A tryptophan on a helix, beside strands that mix oily side chains with charged ones, marked our site on the target, a bacterial HigB family toxin from a type II toxin-antitoxin system. Every structure and outcome here came from computation, with no laboratory measurement behind it.

The target's sequence was: MHVITRRKLNEFAQIHITAKGPLDAWFKIVSRVAFHNLMEIRAIFPATDDVRGLCVFNIGGNKFRLVTKVEYRWQKVFIMAVMTHEEYDRDTWKPKRQKK

We began with this 68-residue minibinder: DEKEMKNFMIKANFEDIDEGYEDFIEKIKKSGGDSEVIEKELIKFLKRVVDYIKTILEILKELKKEAQ

This is the structural model for those sequences.
């Protein structure tokens, strides 16, 4: 699938050096595989979760979360956010509900 | 919210073209301007542009339908 964009991954890895290896490994696999549904994703990344229509990947074991929008029709994976496990647990990344 | 996601995807696809262009230029520089490398990388970049155009047109068509 086509990852949009690798630049976002590299920017995060510049701040969090320990994320570089795991993100590169994730990118290499996702760039070379055509996923058609969540079950196929979970066959390779078992801990992948669906949260409000977003696919959330575990990166570097328990350290990082990669939030994506997967568009199977275009074979594209949009990088929405990359964060630490702690940032993810604070739920500040979730799409806003009804506007304030 | 679905409209906001489509607008995000339009912007993201444009950023991907910018990344593709930078990758193309970098590979040409590393090759020292080798004509076979230039041809190969230009074709690769143009395919990325074609895919971008197709994706953007589909998103815009969907946005137009939603506005009716």
């Amino acid at each position: 699938m086509h990852v949009i964009t690798r630049r976002k991954l590299n920017e995060f890895a510049q701040i969090h050096i320990t994320a570089k290896g795991p993100l590169d490994a994730w990118f290499k696999i996702v760039s070379r595989v055509a996923f058609h549904n969540l079950m196929e994703i979970r066959a390779i990344f078992p801990a992948t979760d669906d949260v409000r229509g977003l696919c959330v990947f575990n990166i570097g074991g328990n350290k990082f979360r990669l939030v994506t929008k997967v568009e199977y029709r275009w074979q594209k994976v949009f990088i929405m956010a990359v964060m630490t496990h702690e940032e993810y647990d604070r739920d500040t990344w979730k799409p806003k509900r009804q506007k304030k | 919210d679905e409209k906001e996601m489509k607008n995000f995807m339009i912007k993201a696809n444009f950023e991907d073209i910018d990344e593709g262009y930078e990758d193309f230029i970098e590979k040409i520089k590393k090759s020292g301007g080798d004509s076979e490398v230039i041809e190969k990388e230009l074709i690769k970049f143009l395919k990325r542009v074609v895919d971008y155009i197709k994706t953007i047109l589909e998103i815009l068509k969907e946005l137009k339908k939603e506005a009716q």

The binder's first helix lay across target F78 and M80 and reached to R7, while its second helix met target R73, W74 and K76.

Trial 1 combined E19Q in the first helix with Y52N in the second, and scored above the start, becoming the running best. Binder E19 had hydrogen-bonded to the backbone of target R6 and R7, whereas Q19 only grazed R7, and binder D18 lost its salt bridge to that arginine. N52 brushed target I4 and K76, where the tyrosine had made no lasting contact. These contacts did not explain the gain.

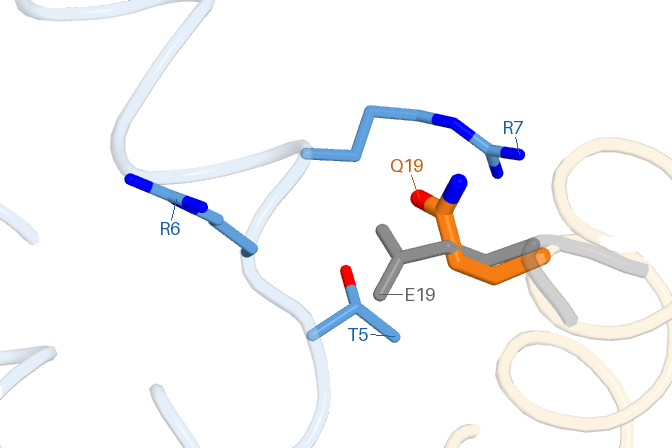
Binder E19Q beside target T5, R6 and R7, with the old side chain gray, the new one orange and target residues blue. Each close-up shows one of several predicted models, with close polar atoms joined by dashes; the description keeps to bonds found in a majority of the models.

In trial 2, F8M and E58R were predicted to weaken binding greatly, and were dropped. Methionine kept the phenylalanine's contact with target M80. Arginine still lay against target W74 but lost the glutamate's hydrogen bond, plausibly because it cannot accept one from the indole NH. Several first-helix contacts shifted too, so neither mutation could take the blame alone.

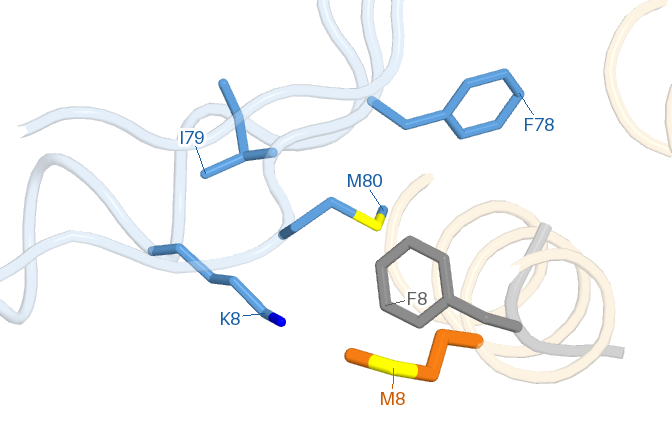
Binder F8M with target K8, F78, I79 and M80.

Trial 3, T55E in the second helix, scored far below the running best. Still nestled against target W74 and K76, the residue traded its hydrogen bond to K76 for a salt bridge, while binder D51 lost its own bridge to that lysine. Perhaps the two carboxylates, a helical turn apart, competed for one positive charge.

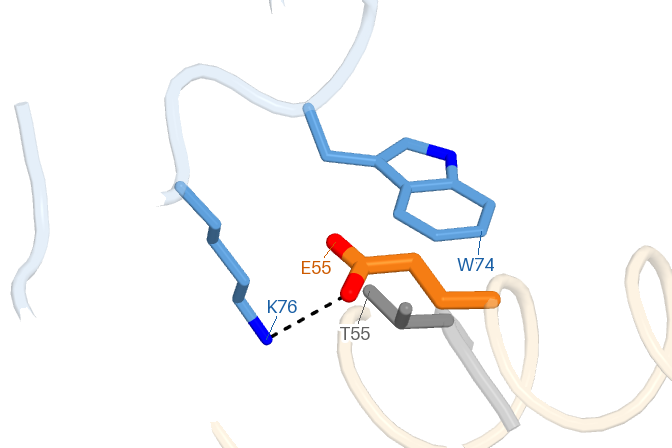
Binder T55E with target W74 and K76.

For trial 4, with F8Q, M9F, A12Q and N52Q, predicted affinity was much lower. Q12 gained hydrogen bonds to the backbone of target I4 and I79, and Q52 to target K76. However, binder positions 5 and 8 both let go of target M80, and F9 exchanged target W74 for K69 and M80. The new polar bonds apparently could not make up for disturbed hydrophobic packing.

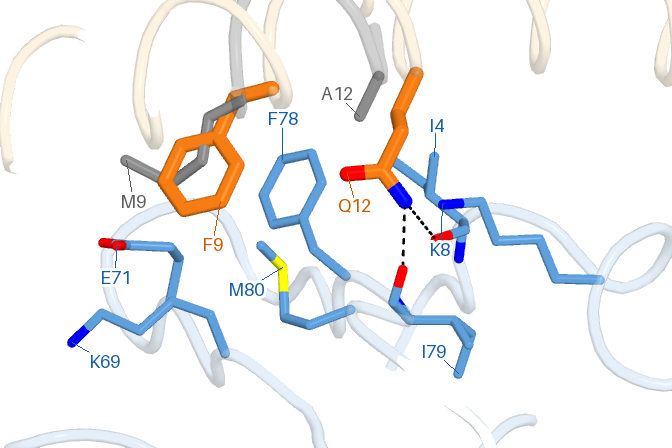
Binder M9F and A12Q among target I4, K8, K69, E71, F78, I79 and M80.

M9I and N13W, in trial 5, were predicted to be severely damaging. Binder M9 had rested on target E71, W74 and F78, and N13 had hydrogen-bonded to target K76. The mutant could not be placed reliably on the target, so crowding by the large tryptophan remained only a guess.

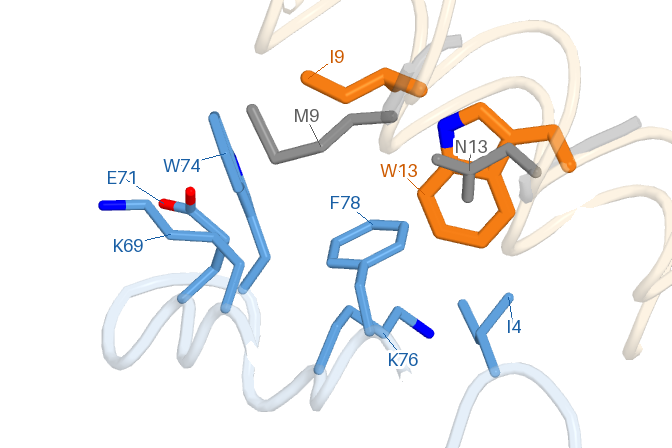
Binder N13W and M9I with target I4, K69, E71, W74, K76 and F78.

Trial 6 made D1S at the binder's N-terminus, and the predicted effect was positive, so the serine joined the running best. Neither residue held a stable contact that could explain this, although a terminal residue can influence how the following helix begins.

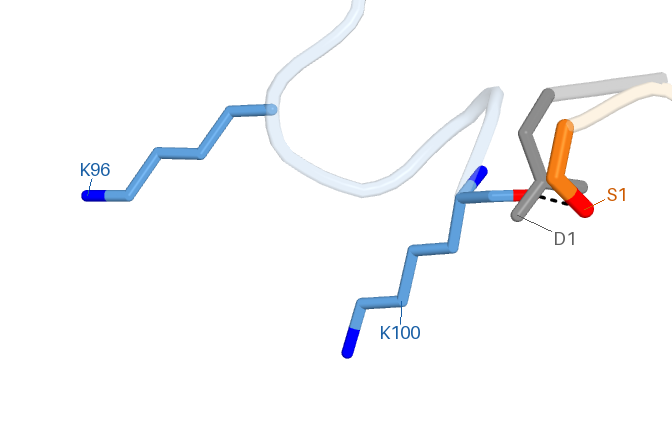
Binder D1S with target K96 and K100.

With L42I in trial 7, predicted affinity hardly moved, and the leucine stayed. Neither isomer engaged the target from this second-helix position.

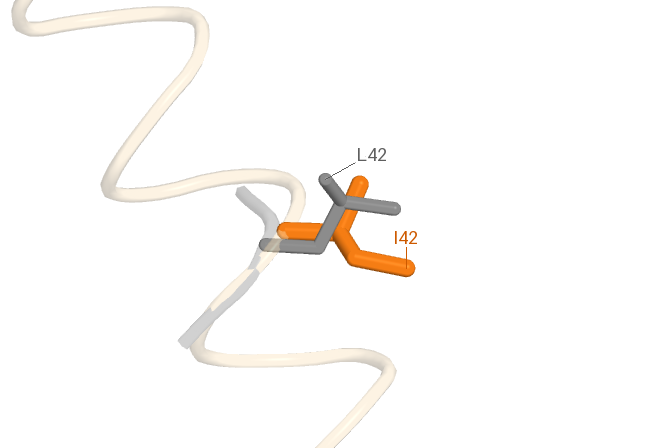
Binder L42I, with no target residue near enough to draw.

Trial 8 brought E4A, A12S, N13L and I59L, which together were predicted to be advantageous and were all carried forward. L13 gave up the asparagine's hydrogen bond to target K76 and settled against I4, K76 and F78. An isoleucine, a lysine's hydrocarbon stem and an aromatic ring make natural neighbours for leucine, which may have helped, though this mutation was never isolated. S12 stayed on target F78, L59 stayed on W74, and position 4 remained out of contact. Elsewhere, binder D18 regained its bridge to target R7, while M9 left target W74 and T55 lost its hydrogen bond to target K76.

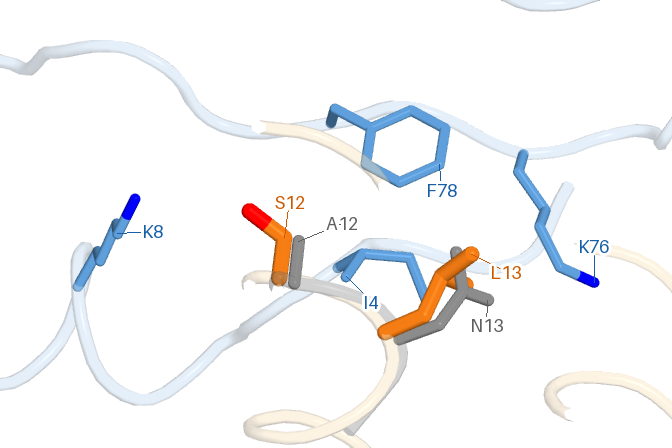
Binder N13L and A12S with target I4, K8, K76 and F78.

E2S, S12W, L13I and E58D made up trial 9, which scored below the new running best. Position 12 moved from target F78 to K8, and I13 kept F78 but lost I4 and K76, suggesting poorer coverage of the strands. D58 preserved the hydrogen bond to target W74, and S2 gave up only a faint touch on target Q98.

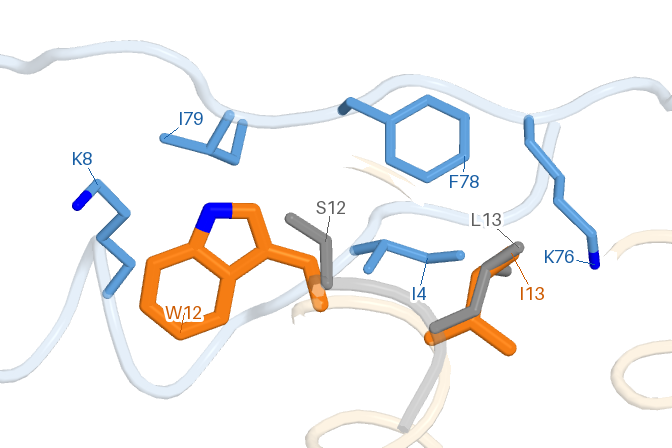
Binder S12W and L13I with target I4, K8, K76, F78 and I79.

The pair in trial 10, M9Q and Q19K, was predicted to be tolerated, without displacing the running best. Glutamine, unbranched and flexible like methionine, stayed on target F78 and hydrogen-bonded to E71. K19 made no lasting contact, and binder D18 lost its bridge to target R7, at no evident net cost.

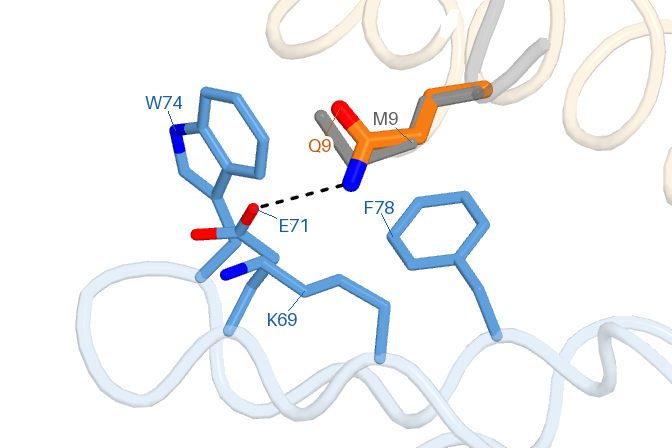
Binder M9Q with target K69, E71, W74 and F78.

Trial 11 took L13I alone and scored level with the running best, which kept its leucine. Isoleucine again held target F78 without I4 or K76, while binder N52 gained a hydrogen bond to K76, possibly in compensation. By itself, then, this mutation did not account for trial 9.

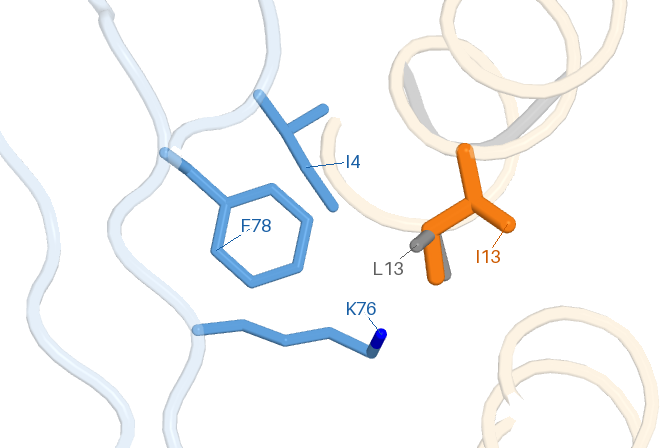
Binder L13I with target I4, K76 and F78.

In trial 12, D16S and L59E had a strongly negative predicted effect. Serine retained target I4 but lost the aspartate's contact with T5 and hydrogen bond to H2. E59 replaced leucine's packing on target W74 with a hydrogen bond and bridged to R73, but it came close to the target's negatively charged E71. Binder E58 also lost its bond to W74, and binder K6 approached target R73. Lost contacts and charge repulsion could both have contributed.

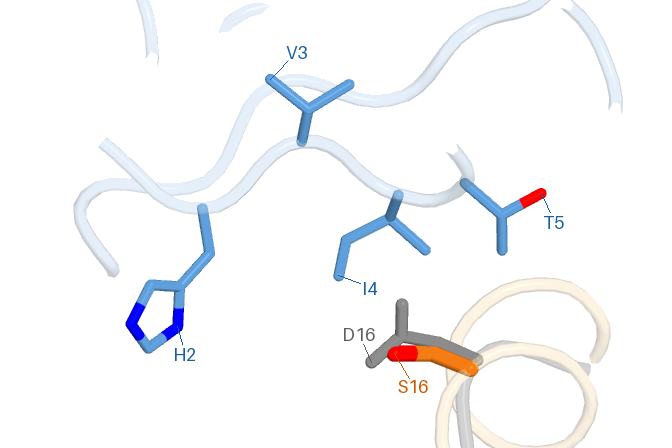
Binder D16S with target H2, V3, I4 and T5.

Trial 13, E2L, left predicted affinity about the same and was not retained. The glutamate had merely skimmed Q98 in a target loop, and leucine found no partner, so little seemed to be at stake.

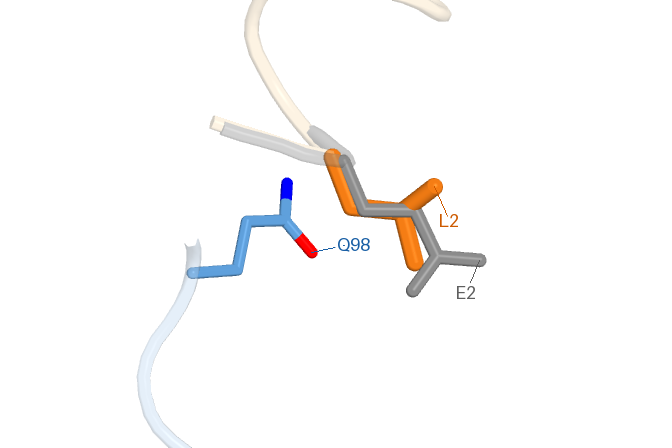
Binder E2L with target Q98.

F8W followed in trial 14 and was predicted to be tolerated, leaving the running best unchanged. The larger ring kept target M80 and spread onto F78 and I79. There appeared to be room for it, but covering more surface brought no advantage.

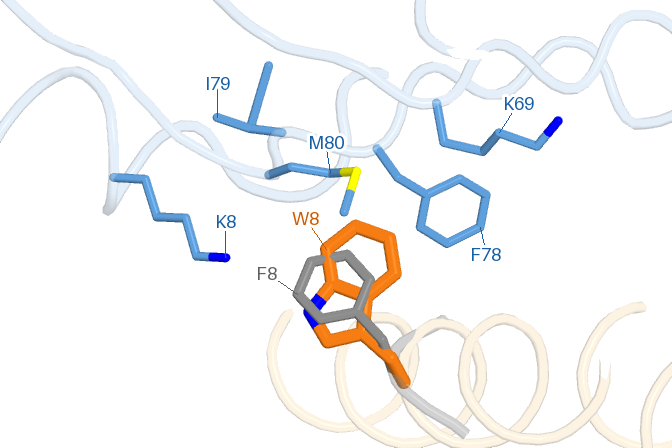
Binder F8W with target K8, K69, F78, I79 and M80.

Trial 15 joined E2S, F8I, S12W and D18K, and predicted affinity was lower. I8 still met target M80, but W12 again left F78 for K8. Lysine at 18 could not keep the aspartate's salt bridge to target R7, and S2 drifted from target Q98. Both E2S and S12W had appeared in trial 9, and the contacts made the tryptophan the likelier suspect of the two.

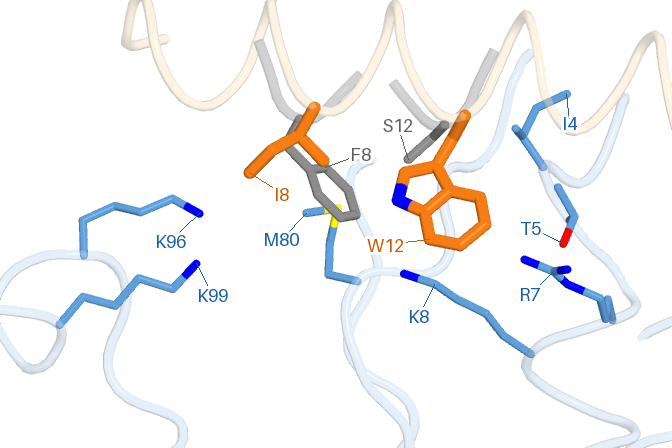
Binder S12W and F8I with target I4, T5, R7, K8, M80, K96 and K99.

With S1Y, E2S, M9V and S12Q, trial 16 scored far below the running best. Y1 reached target K69 and hydrogen-bonded to E71, but the short V9 lost E71, keeping only F78, and binder M5 lost K69. S2 had no partner, and Q12 only brushed its target neighbours, including F78. New contacts at the terminus may have come at the expense of a well-seated first helix.

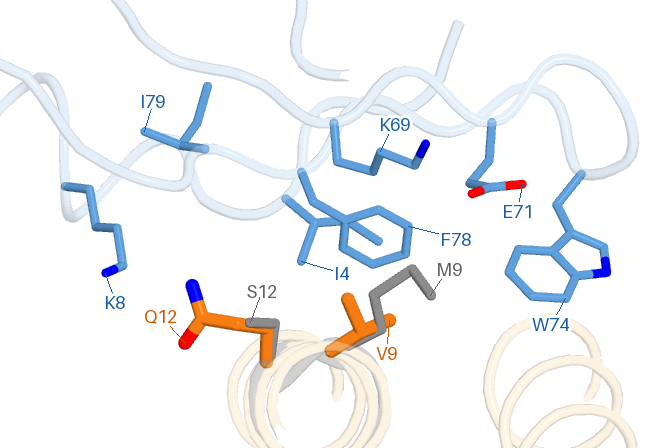
Binder S12Q and M9V with target I4, K8, K69, E71, W74, F78 and I79.

For S12M, in trial 17, the predicted effect was neutral, and serine remained. Methionine reached target K8, as tryptophan had, while also holding F78. Position 12 therefore did not have to be small, and staying on F78 may have helped this flexible, nonpolar chain fit.

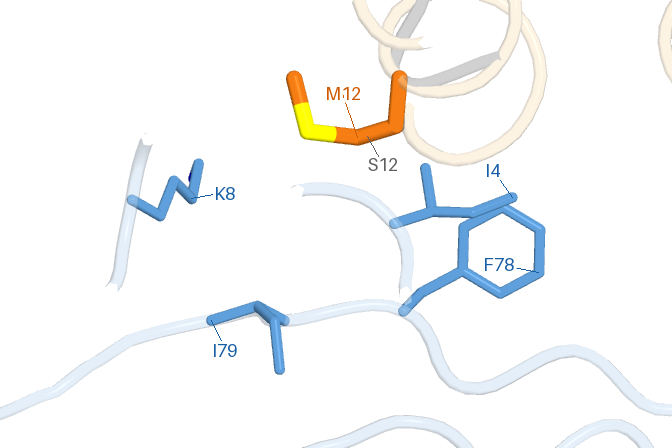
Binder S12M with target I4, K8, F78 and I79.

Trial 18 introduced S1N, D18V, Q19E and K47E, and scored on a par with the running best, so none was kept. V18 lost the salt bridge to target R7, while E19 recovered the starting hydrogen bonds to the backbone of target R6 and R7, perhaps an even exchange. Neither N1 nor E47 engaged the target.

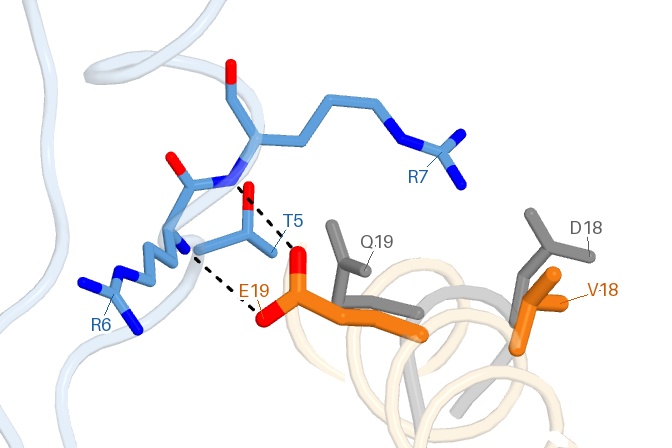
Binder Q19E and D18V with target T5, R6 and R7.

The best design overall came from trial 8. It carried D1S, E4A, A12S, N13L, E19Q, Y52N and I59L, scored far above the start, and had a confidently predicted interface.

Its sequence was: SEKAMKNFMIKSLFEDIDQGYEDFIEKIKKSGGDSEVIEKELIKFLKRVVDNIKTILELLKELKKEAQ

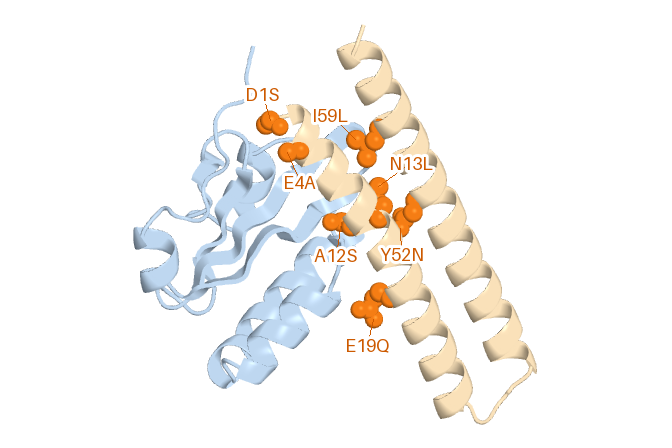
The whole final complex, with the target pale blue, the binder pale orange and side chains that differ from the start as orange spheres.

So what did this target want? Along the binder's first helix, the predictions favoured a largely hydrophobic face, with M5 and F8 on target M80, and M9, S12 and L13 around target F78. Position 8 accepted phenylalanine or tryptophan, 9 a flexible methionine or glutamine, 12 a small residue or methionine, and 13 leucine or isoleucine. Beyond that face, binder D16 hydrogen-bonded to target H2, on which binder R48 also rested. Binder D18 and E22 paired with target R7, though the D18 bridge seemed dispensable.

Along the second helix, the predictions favoured surrounding target W74 with a compact T55, a nonpolar L59 and a hydrogen-bond acceptor at 58, flanked by acidic D51 and E62 for target K76 and R73. The clearest thing to avoid was glutamate at 55. Other warnings came only from combined mutations: losing the ring at 8, a branched or aromatic residue at 9, glutamine or tryptophan at 12, tryptophan at 13, serine at 16, arginine at 58 and glutamate at 59. Extra hydrogen bonds and salt bridges often accompanied lower predicted affinity when the contacts already in place were disturbed.